# Reworking a minibinder against a DUF2195 family protein from *Salmonella enterica*

The target is a DUF2195 family protein from *Salmonella enterica*, and the sequence below may be one domain of it. The site poses a mixed chemical problem. Exposed strands offer oily and aromatic side chains beside open backbone, while the loops around them carry charges of both signs. A binder must bury grease without stranding polar groups, and must match each charge with its opposite. The binder is a 66-residue minibinder that meets this surface with one strand and one helix.

Target sequence: MDNPLAECVDIHPVHRQEMDNLTILKTTVTLKKSTGECGCFSTLINYTSLLAQDVEGYGRGSAYSLQEGNISLAKMQGRYPFSFVLSVDNQSVRDQKLALMIRCTPPL

Starting design: FSYEYKTPRLIIEGELLRDRDGRPYVSVYVAYRKRLSEPATEQSFDIPPELALKVLEALRKFFLSQ

Here is the predicted structure of the unmutated complex.
Amino acid sequence: MDNPLAECVDIHPVHRQEMDNLTILKTTVTLKKSTGECGCFSTLINYTSLLAQDVEGYGRGSAYSLQEGNISLAKMQGRYPFSFVLSVDNQSVRDQKLALMIRCTPPL
Amino acid sequence: FSYEYKTPRLIIEGELLRDRDGRPYVSVYVAYRKRLSEPATEQSFDIPPELALKVLEALRKFFLSQ
């Protein structure tokens, strides 16, 4: 519901690709405002991939994020292609729908 | 453990570290640009050490195919 980055960052999925044990989502990222103008501490953005069908489940794997990481938007303006690593273990995803969530990287 | 692949268009690094509980993990960093005139896209994340080489080699293959 609430995406604090909606005012500054849009992510448009283009193509999901598998490579060995990786699941990668190729996207176009649009940076509309600086991350500071959206209230972020820095230019780092945290992302999390989740199994979309398992968001309401209580199971260990179903409630567990597949991958969490950070991306840097420091030198990006406008629209850029960006490939997100959503999983490093393809067997756990098995053609299931994945969700990508982003947020400001929290301060230490 | 240490992994490094560096070219002008693609940097992939992996480093074995320990978290606050002393558990090992590999910190992965990828910087990629399709053209040298463009800014690099950068991404980092942590992976289990037992997957590290497989993941790092797969990342190398993926980004080199771009």
């Amino acid at each position: 519901m609430d995406n604090p980055l909606a005012e500054c960052v849009d992510i448009h999925p283009v193509h999901r690709q598998e490579m060995d044990n990786l699941t990668i989502l190729k996207t176009t990222v649009t940076l509309k405002k600086s991350t500071g103008e959206c209230g972020c501490f820095s230019t780092l953005i945290n992302y999390t991939s989740l199994l979309a069908q398992d968001v309401e489940g209580y199971g260990r794997g179903s409630a567990y994020s597949l991958q969490e990481g950070n991306i840097s938007l420091a030198k990006m303006q406008g629209r850029y292609p960006f490939s997100f690593v959503l999983s490093v273990d393809n067997q756990s995803v098995r053609d299931q729908k994945l969700a990508l969530m982003i947020r400001c990287t929290p301060p230490l | 453990f240490s992994y490094e692949y560096k070219t002008p268009r693609l940097i992939i690094e992996g480093e074995l570290l320990r978290d606050r509980d002393g558990r090992p993990y590999v910190s992965v960093y990828v910087a990629y640009r399709k053209r040298l005139s463009e800014p690099a896209t950068e991404q980092s994340f942590d992976i289990p050490p037992e997957l590290a080489l497989k993941v790092l080699e797969a990342l190398r293959k993926f980004f080199l195919s771009q």

The target's strands contribute L22, I24, Y47, I71, F82 and V85, among others; its loops contribute D20, K75 and D89. In the starting design, binder residues 41 to 47 form the contacting strand and residues 51 to 63 lie on the helix. Structures and outcomes alike are computed: each verdict on binding is read from a modelled interface, not measured, and whether any design binds is unknown.

## 1. T41P and V55R

The first round makes two mutations. On the binder's strand, T41 touches the target's M76 and F82, and T41P replaces it with proline. On the helix, V55 rests against V88, and V55R puts a long, charged side chain there.

The T41P and V55R change seems to hurt predicted binding, so the starting design remains the working design. P41 keeps both contacts and adds Y80, and the R55 side chain hydrogen-bonds to the backbone of V88. Nearby, however, Q43 loses its packing on Y47 and V85. Proline's rigid backbone may fit poorly within a strand, though the pairing leaves this an inference.

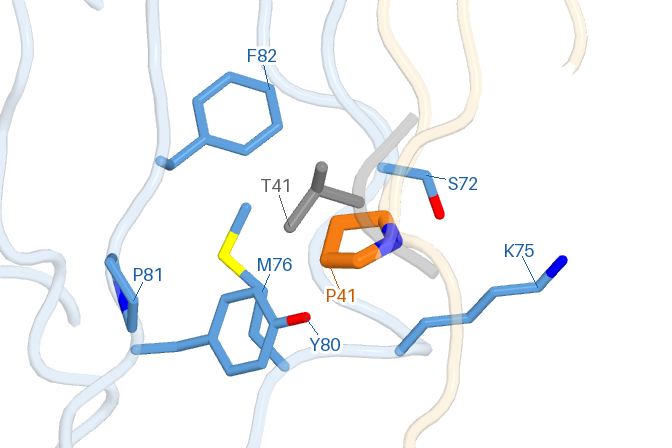
Close-up of T41P, with the old side chain in gray, the new one in orange and the target's K75, M76, Y80 and F82 among the residues in blue. The close-ups each come from a single predicted structure, whose polar contacts are dashed; the description keeps to bonds found in a majority of the models.

## 2. R9N and S27A

Both positions lie away from the interface. R9, in a binder loop, and S27, on a strand, have no steady contact with the target. R9N removes a positive charge and S27A removes a hydroxyl.

The modelled interface with R9N and S27A is likely better than that of the working design, and both mutations are carried forward. Neither new residue touches the target. The only listed gain is at V55, which now also reaches L22. The contacts do not explain the improvement, and the round cannot say which mutation matters.

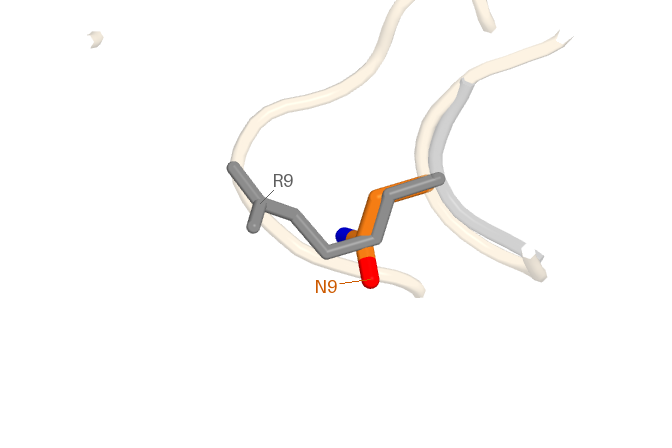
Close-up of R9N, where no target residue is close enough to be drawn.

## 3. Q43F and L51N

Q43 sits mid-strand and is unusually busy. Its side chain hydrogen-bonds to Y47 and to the backbone of S83 and V85, and it packs on Y47, I71, F82 and V85. Q43F trades it for an aromatic ring. On the helix, L51 only grazes V88, and L51N makes that position polar.

Taken together, Q43F and L51N appear to disfavor binding in the prediction, and the working design stands. F43 still packs on I71, F82 and V85, but its hydrogen bonds are gone, as is the contact with Y47. N51 touches nothing steadily. Phenylalanine cannot replace glutamine's polar interactions, which is a plausible reason for the loss.

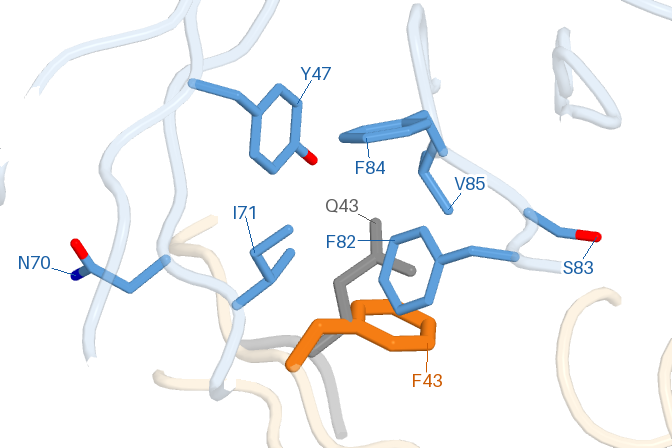
Close-up of Q43F beside the target's Y47, I71, F82, S83 and V85.

## 4. L51K and F63N

Position 51 is changed again, this time to lysine, near the target's V88 and D89. Further along the helix, F63 packs on S83, and F63N replaces that ring with a smaller polar side chain.

The L51K and F63N change seems to help predicted binding, and both join the working design. K51 forms a salt bridge with D89, while N63 has no steady contact. Opposite charges attract, so the new salt bridge is the likelier source of the gain, although the pair does not isolate it.

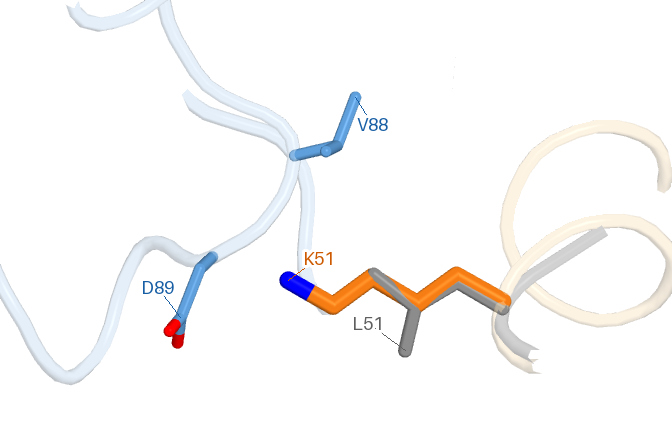
Close-up of L51K with the target's V88 and D89.

## 5. E13R and N63F

N63F restores the phenylalanine just removed from the helix. E13R reverses a charge on a binder strand, at a position without steady target contact. N63 likewise touches nothing steadily.

The modelled interface is likely equal to that of the working design, which stays unchanged. F63 regains its packing on S83 and R13 remains out of contact. One small contact with a polar serine may be worth little, though E13R could be masking an effect.

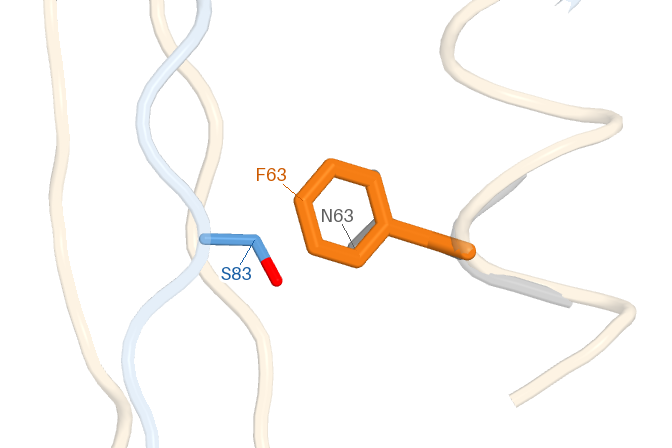
Close-up of N63F with the target's S83.

## 6. Q43N and L59V

In the working design Q43 keeps its hydrogen bonds and now packs on F84 as well. Q43N shortens the side chain but leaves it polar. On the helix, L59 packs on L22, and L59V trims it.

Taken together, Q43N and L59V appear to be neutral for binding in the prediction, and neither is carried forward. N43 keeps only I71 and F82, V59 merely brushes L22, and P39 and I47 lose their contacts with K75 and V88. So many losses would suggest a worse result, and the contacts do not explain the tie.

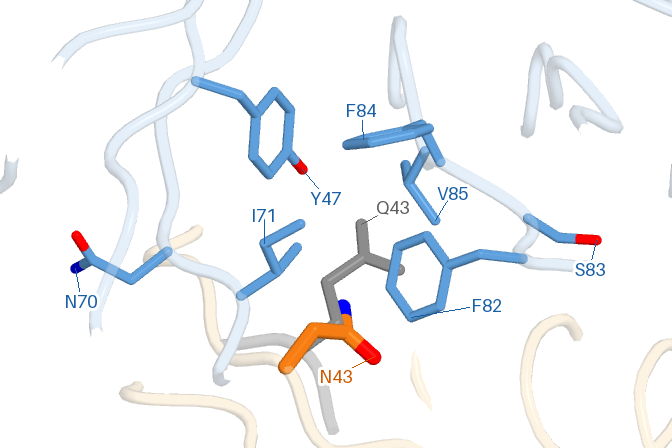
Close-up of Q43N beside the target's Y47, I71, F82, S83 and V85.

## 7. Q43M and F45Y

Q43M gives the same central position a long, oily side chain. Two residues along the strand, F45 packs on Q67 and V85, and F45Y adds a hydroxyl to its ring.

The Q43M and F45Y change seems to hurt predicted binding, and the working design is kept. M43 packs on I71, F82, S83 and F84 but makes no hydrogen bond, and Y45 keeps V85 while losing Q67. As with Q43F, a nonpolar side chain may be a poor match for the polar groups around position 43.

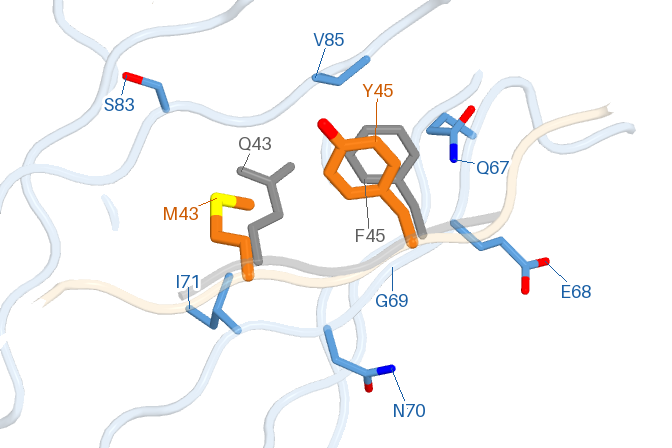
Close-up of Q43M and F45Y with the target's Q67, I71, S83 and V85 among the residues drawn.

## 8. K6R and A58S

K6, on the binder's first strand, has no steady target contact, and K6R preserves its charge. A58, on the helix, packs closely on D20 and L22, and A58S adds a small hydroxyl.

The modelled interface is likely equal to that of the working design, which does not change. S58 keeps both contacts and gains hydrogen bonds to D20 and N21. These may merely repay the cost of taking polar groups out of water, which would leave no net gain.

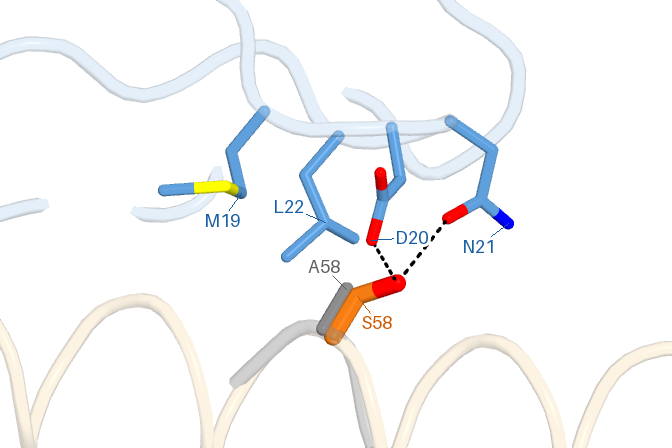
Close-up of A58S with the target's D20, N21 and L22.

## 9. E42D and V55E

E42 pairs with the target's S72 through backbone hydrogen bonds and touches it too. E42D shortens the side chain but keeps its charge. V55, which packs on L22 and V88, becomes a negatively charged glutamate in V55E.

Taken together, E42D and V55E appear to disfavor binding strongly in the prediction, and both are dropped. D42 keeps the backbone pairing and adds a side-chain hydrogen bond to the backbone of S72. E55 loses L22. A charge set against oily L22 and V88 is the likelier fault, in line with V55R, but E42D is not cleared.

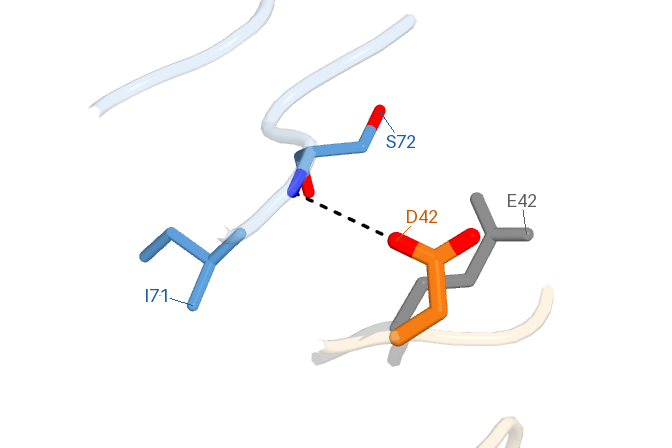
Close-up of E42D with the target's I71 and S72.

## 10. Q43L and D46V

Q43L puts a branched, oily side chain at the strand's centre, where glutamine hydrogen-bonds to Y47, S83 and V85. D46 uses its backbone to hydrogen-bond to Q67, and D46V removes its charge.

The Q43L and D46V change seems to hurt predicted binding badly, and the working design stands. V46 keeps the backbone bond, but L43 packs only on Y47. P39 loses K75 and M76, and T41 loses Y80. Binder Y32 gains a hydrogen bond to the backbone of S83, evidently too little to compensate. Leucine's lack of polar groups is again the plausible reason.

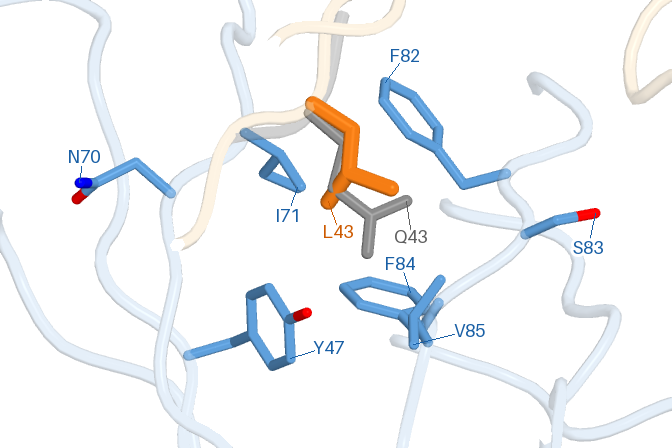
Close-up of Q43L beside the target's Y47, I71, F82, S83 and V85.

## 11. Q43L and S44D

Q43L returns with a different partner. S44 pairs with the target's N70 through backbone hydrogen bonds, and S44D adds a larger, charged side chain there.

The modelled interface is likely far worse than that of the working design, which remains in place. D44 keeps the backbone pairing, and its side chain also packs on and hydrogen-bonds to N70. L43 again touches only Y47, with the same losses at P39 and T41. The recurring pattern points toward the nonpolar leucine, though neither round tests it alone.

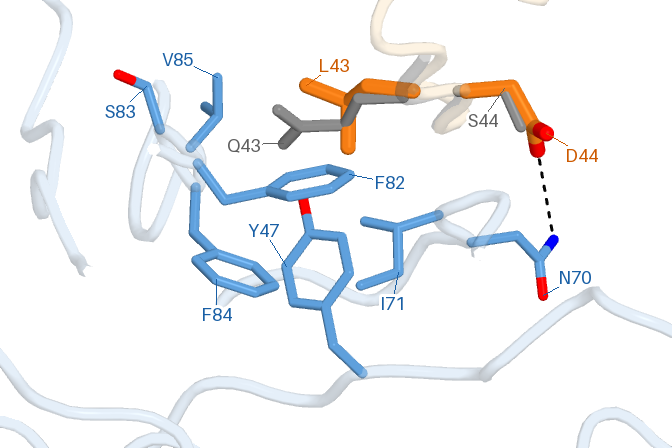
Close-up of Q43L, from the pair with S44D, beside the target's Y47, N70, I71, F82 and S83.

## 12. A40G and L59Y

A40, in the loop before the strand, just grazes M76, and A40G removes its methyl group. On the helix, L59 packs on L22, and L59Y introduces a large aromatic ring.

Taken together, A40G and L59Y appear to disfavor binding strongly in the prediction, and neither is kept. Y59 holds L22 and adds V85, while G40 touches nothing. Elsewhere, Q43 loses Y47 and T41 loses Y80. The tyrosine may be too bulky for its place between helix and strands, but glycine's flexibility could also contribute.

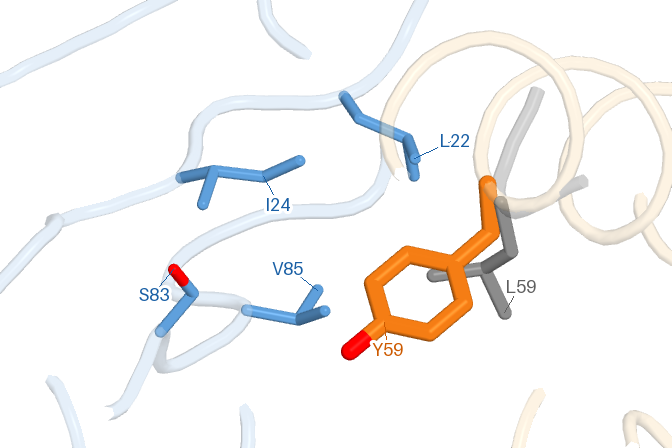
Close-up of L59Y with the target's L22, I24, S83 and V85.

## 13. S44T and A58S

S44T adds one methyl group at the strand position paired with N70. A58S returns on the helix, where alanine packs on D20 and L22.

The S44T and A58S change seems to do nothing to predicted binding, so the working design is unaltered. T44 keeps the backbone pairing, and S58 again hydrogen-bonds to D20 and N21 without losing its packing. Both replacements are small, which may be why they are tolerated.

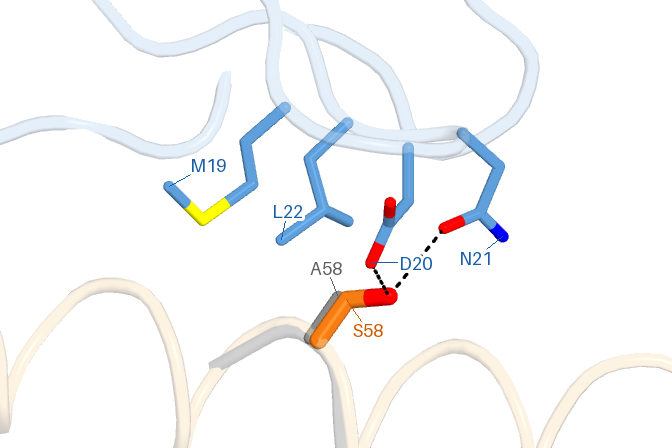
Close-up of A58S, from the pair with S44T, with the target's D20, N21 and L22.

## 14. K54Y and A58H

Two neighbouring helix positions grow larger or more aromatic. K54 packs on N21, and K54Y exchanges its charge for a ring. A58H puts a much bulkier side chain against D20 and L22.

The modelled interface is likely far worse than that of the working design, which is retained. Y54 touches D20 and N21 and hydrogen-bonds to the backbone of N21, while H58 hydrogen-bonds to D20. Yet K61 loses its salt bridge with D20. Added bulk may crowd this tight corner, which would fit the tolerance for A58S.

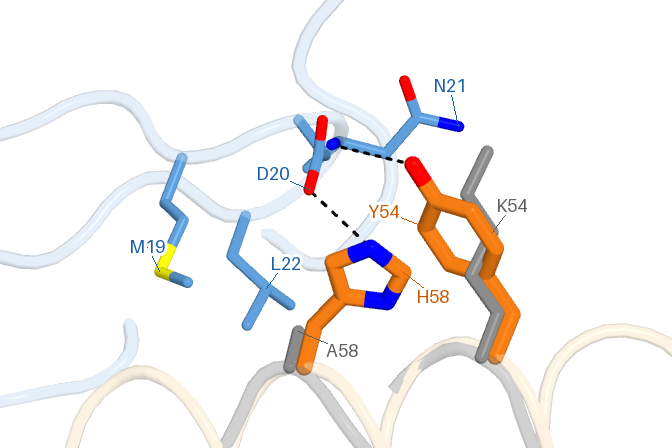
Close-up of A58H and K54Y with the target's D20, N21 and L22.

## 15. E42Y and F62L

E42Y replaces a charged strand residue, paired with S72 by backbone, with a large aromatic one. F62, on the helix, spans Q17, M19, I24, K26 and S83, and F62L gives up its ring.

Taken together, E42Y and F62L appear to disfavor binding strongly in the prediction, and the working design stands. Y42 keeps its pairing and adds contact with the target's L44, but L62 reaches only I24. Leucine is smaller than phenylalanine and probably leaves much of this surface uncovered.

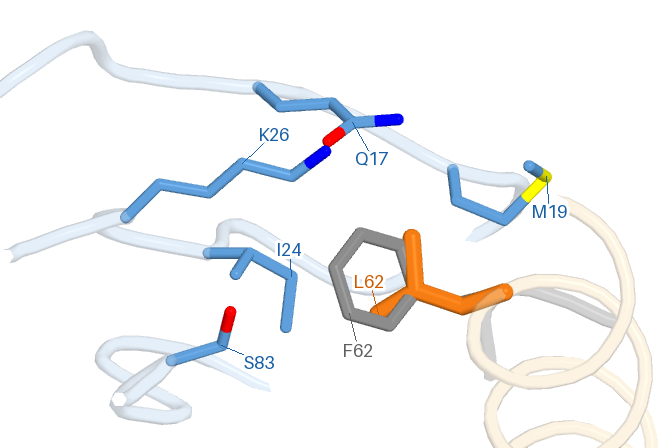
Close-up of F62L with the target's Q17, M19, I24, K26 and S83.

## 16. K54E and F62L

F62L is tried beside a different mutation. K54E reverses the charge of a helix residue that packs on N21.

The K54E and F62L change seems to hurt predicted binding badly, and neither mutation is adopted. E54 still touches N21, while L62 holds M19 and I24 but loses Q17, K26 and S83. The smaller leucine is a likely shared cause across both rounds, though K54E may add its own cost.

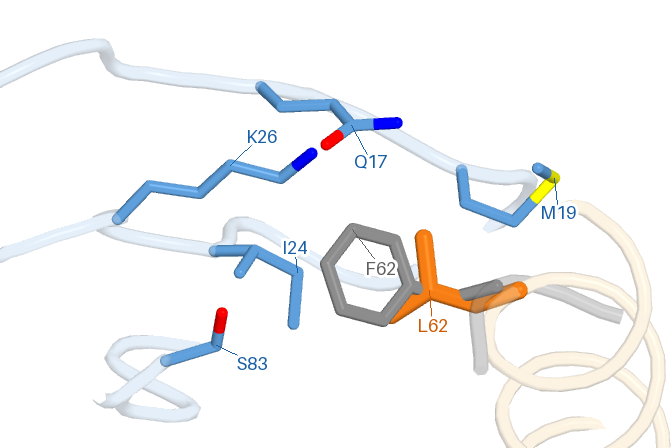
Close-up of F62L, from the pair with K54E, with the target's Q17, M19, I24, K26 and S83.

## 17. T41M and S44N

T41 now packs on Y80 and F82, and T41M makes it longer and oily. S44N enlarges the side chain at the strand position paired with N70.

The modelled interface is likely worse than that of the working design, which is kept. M41 loses Y80. N44 retains the backbone pairing and adds a side-chain hydrogen bond to N70, with no visible benefit. Methionine, like proline, lacks threonine's hydroxyl, which may matter here, although no hydrogen bond from T41 is seen.

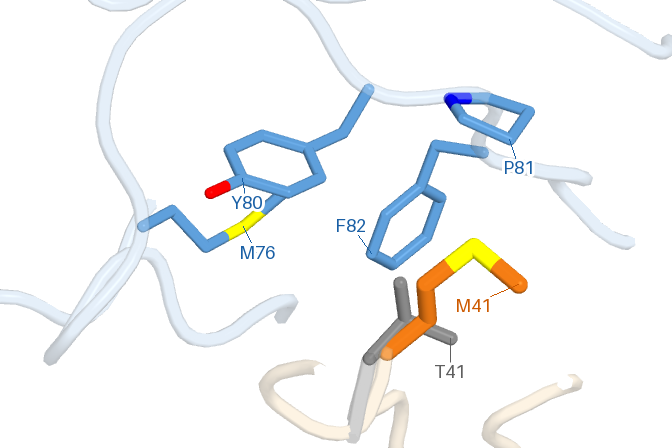
Close-up of T41M with the target's M76, Y80, P81 and F82.

## 18. T41V and S44E

T41V keeps threonine's branched shape but swaps its hydroxyl for a methyl group. S44E places a long, negative side chain opposite N70.

Taken together, T41V and S44E appear to disfavor binding in the prediction, and the working design does not change. V41 keeps Y80 and F82 and adds M76, while E44 packs on and hydrogen-bonds to N70. Only P39's contact with M76 is lost, so the contacts do not account for the result. The size of E44 is one possible reason.

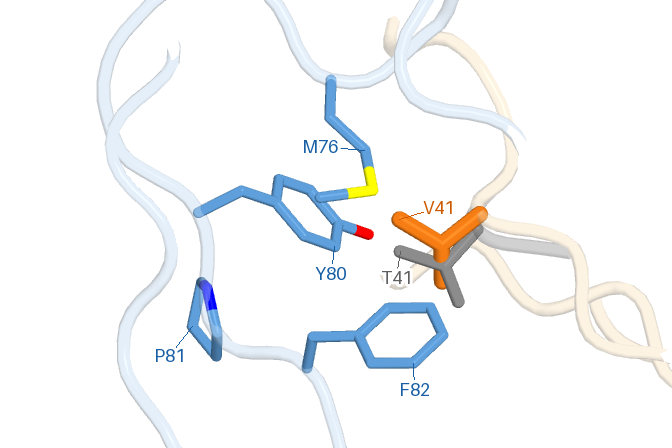
Close-up of T41V with the target's M76, Y80, P81 and F82.

## 19. F45A and K61E

F45A cuts back the ring that packs on Q67 and V85. K61, on the helix, packs on M19 and forms a salt bridge with D20, and K61E reverses its charge.

The F45A and K61E change seems to hurt predicted binding badly, and both are rejected. A45 keeps only V85, and E61 now sits near D20 with the same charge. P39 and T41 also lose contacts, while E42 gains some with F82 and S83. Repulsion between E61 and D20 is a likely contributor, but the lost ring may matter as much.

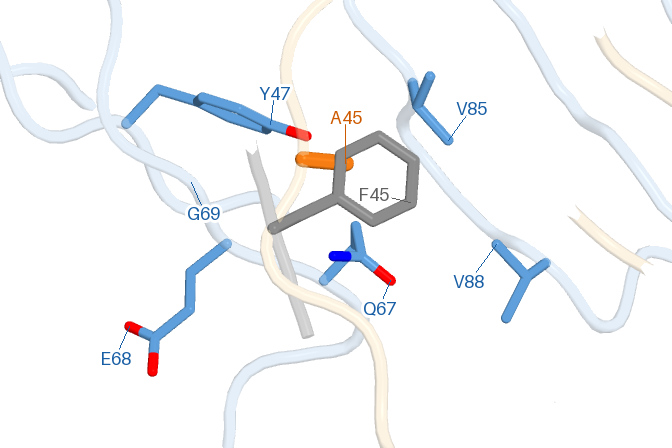
Close-up of F45A with the target's Q67, V85 and V88 among the residues drawn.

## The final design

The best design overall is the one reached in round 4, carrying R9N, S27A, L51K and F63N. It is predicted to be far better than the starting design, and its modelled interface is a confident one.

Final design: FSYEYKTPNLIIEGELLRDRDGRPYVAVYVAYRKRLSEPATEQSFDIPPEKALKVLEALRKFNLSQ

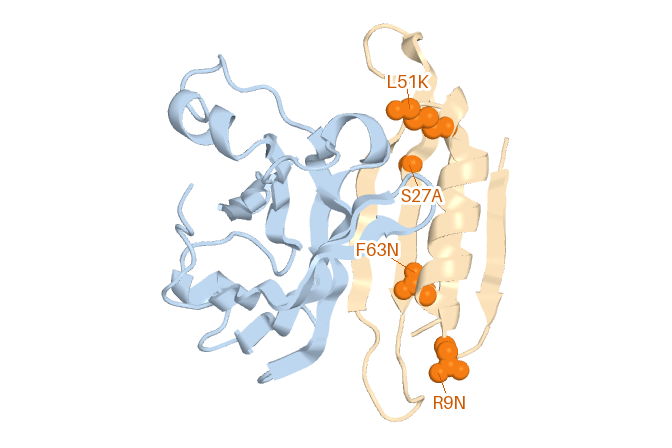
The whole final complex, with the target in pale blue, the binder in pale orange and the side chains that differ from the start as orange spheres.

## What this target wants from a binder

The predictions favor a large aromatic side chain at helix position 62, covering M19, I24 and their neighbours. F62L falls far behind with two different partners, the most consistent warning on the helix. Position 55 appears to want an uncharged, oily residue against L22 and V88. Position 58 tolerates serine as well as alanine, while histidine appears in a much weaker pair. Position 59 accepts leucine and perhaps valine; tyrosine is doubtful.

On the strand, position 43 favors a polar side chain among Y47, S83 and V85. Phenylalanine, methionine and leucine all occur in weaker designs, whereas asparagine ties. Threonine remains the best choice seen at 41, and small serine or threonine at 44, where larger side chains gain contacts with N70 but no predicted advantage. Phenylalanine is the safest choice at 45. The backbone pairing with N70 and S72 persists even in poor designs, so it is not sufficient by itself.

Charge should complement the target: lysine at 61 facing D20, and lysine at 51 facing D89. Negative charge near D20 is best avoided. Most of these lessons come from paired mutations and keep that doubt, and the benefit of R9N and S27A, away from the interface, remains unexplained.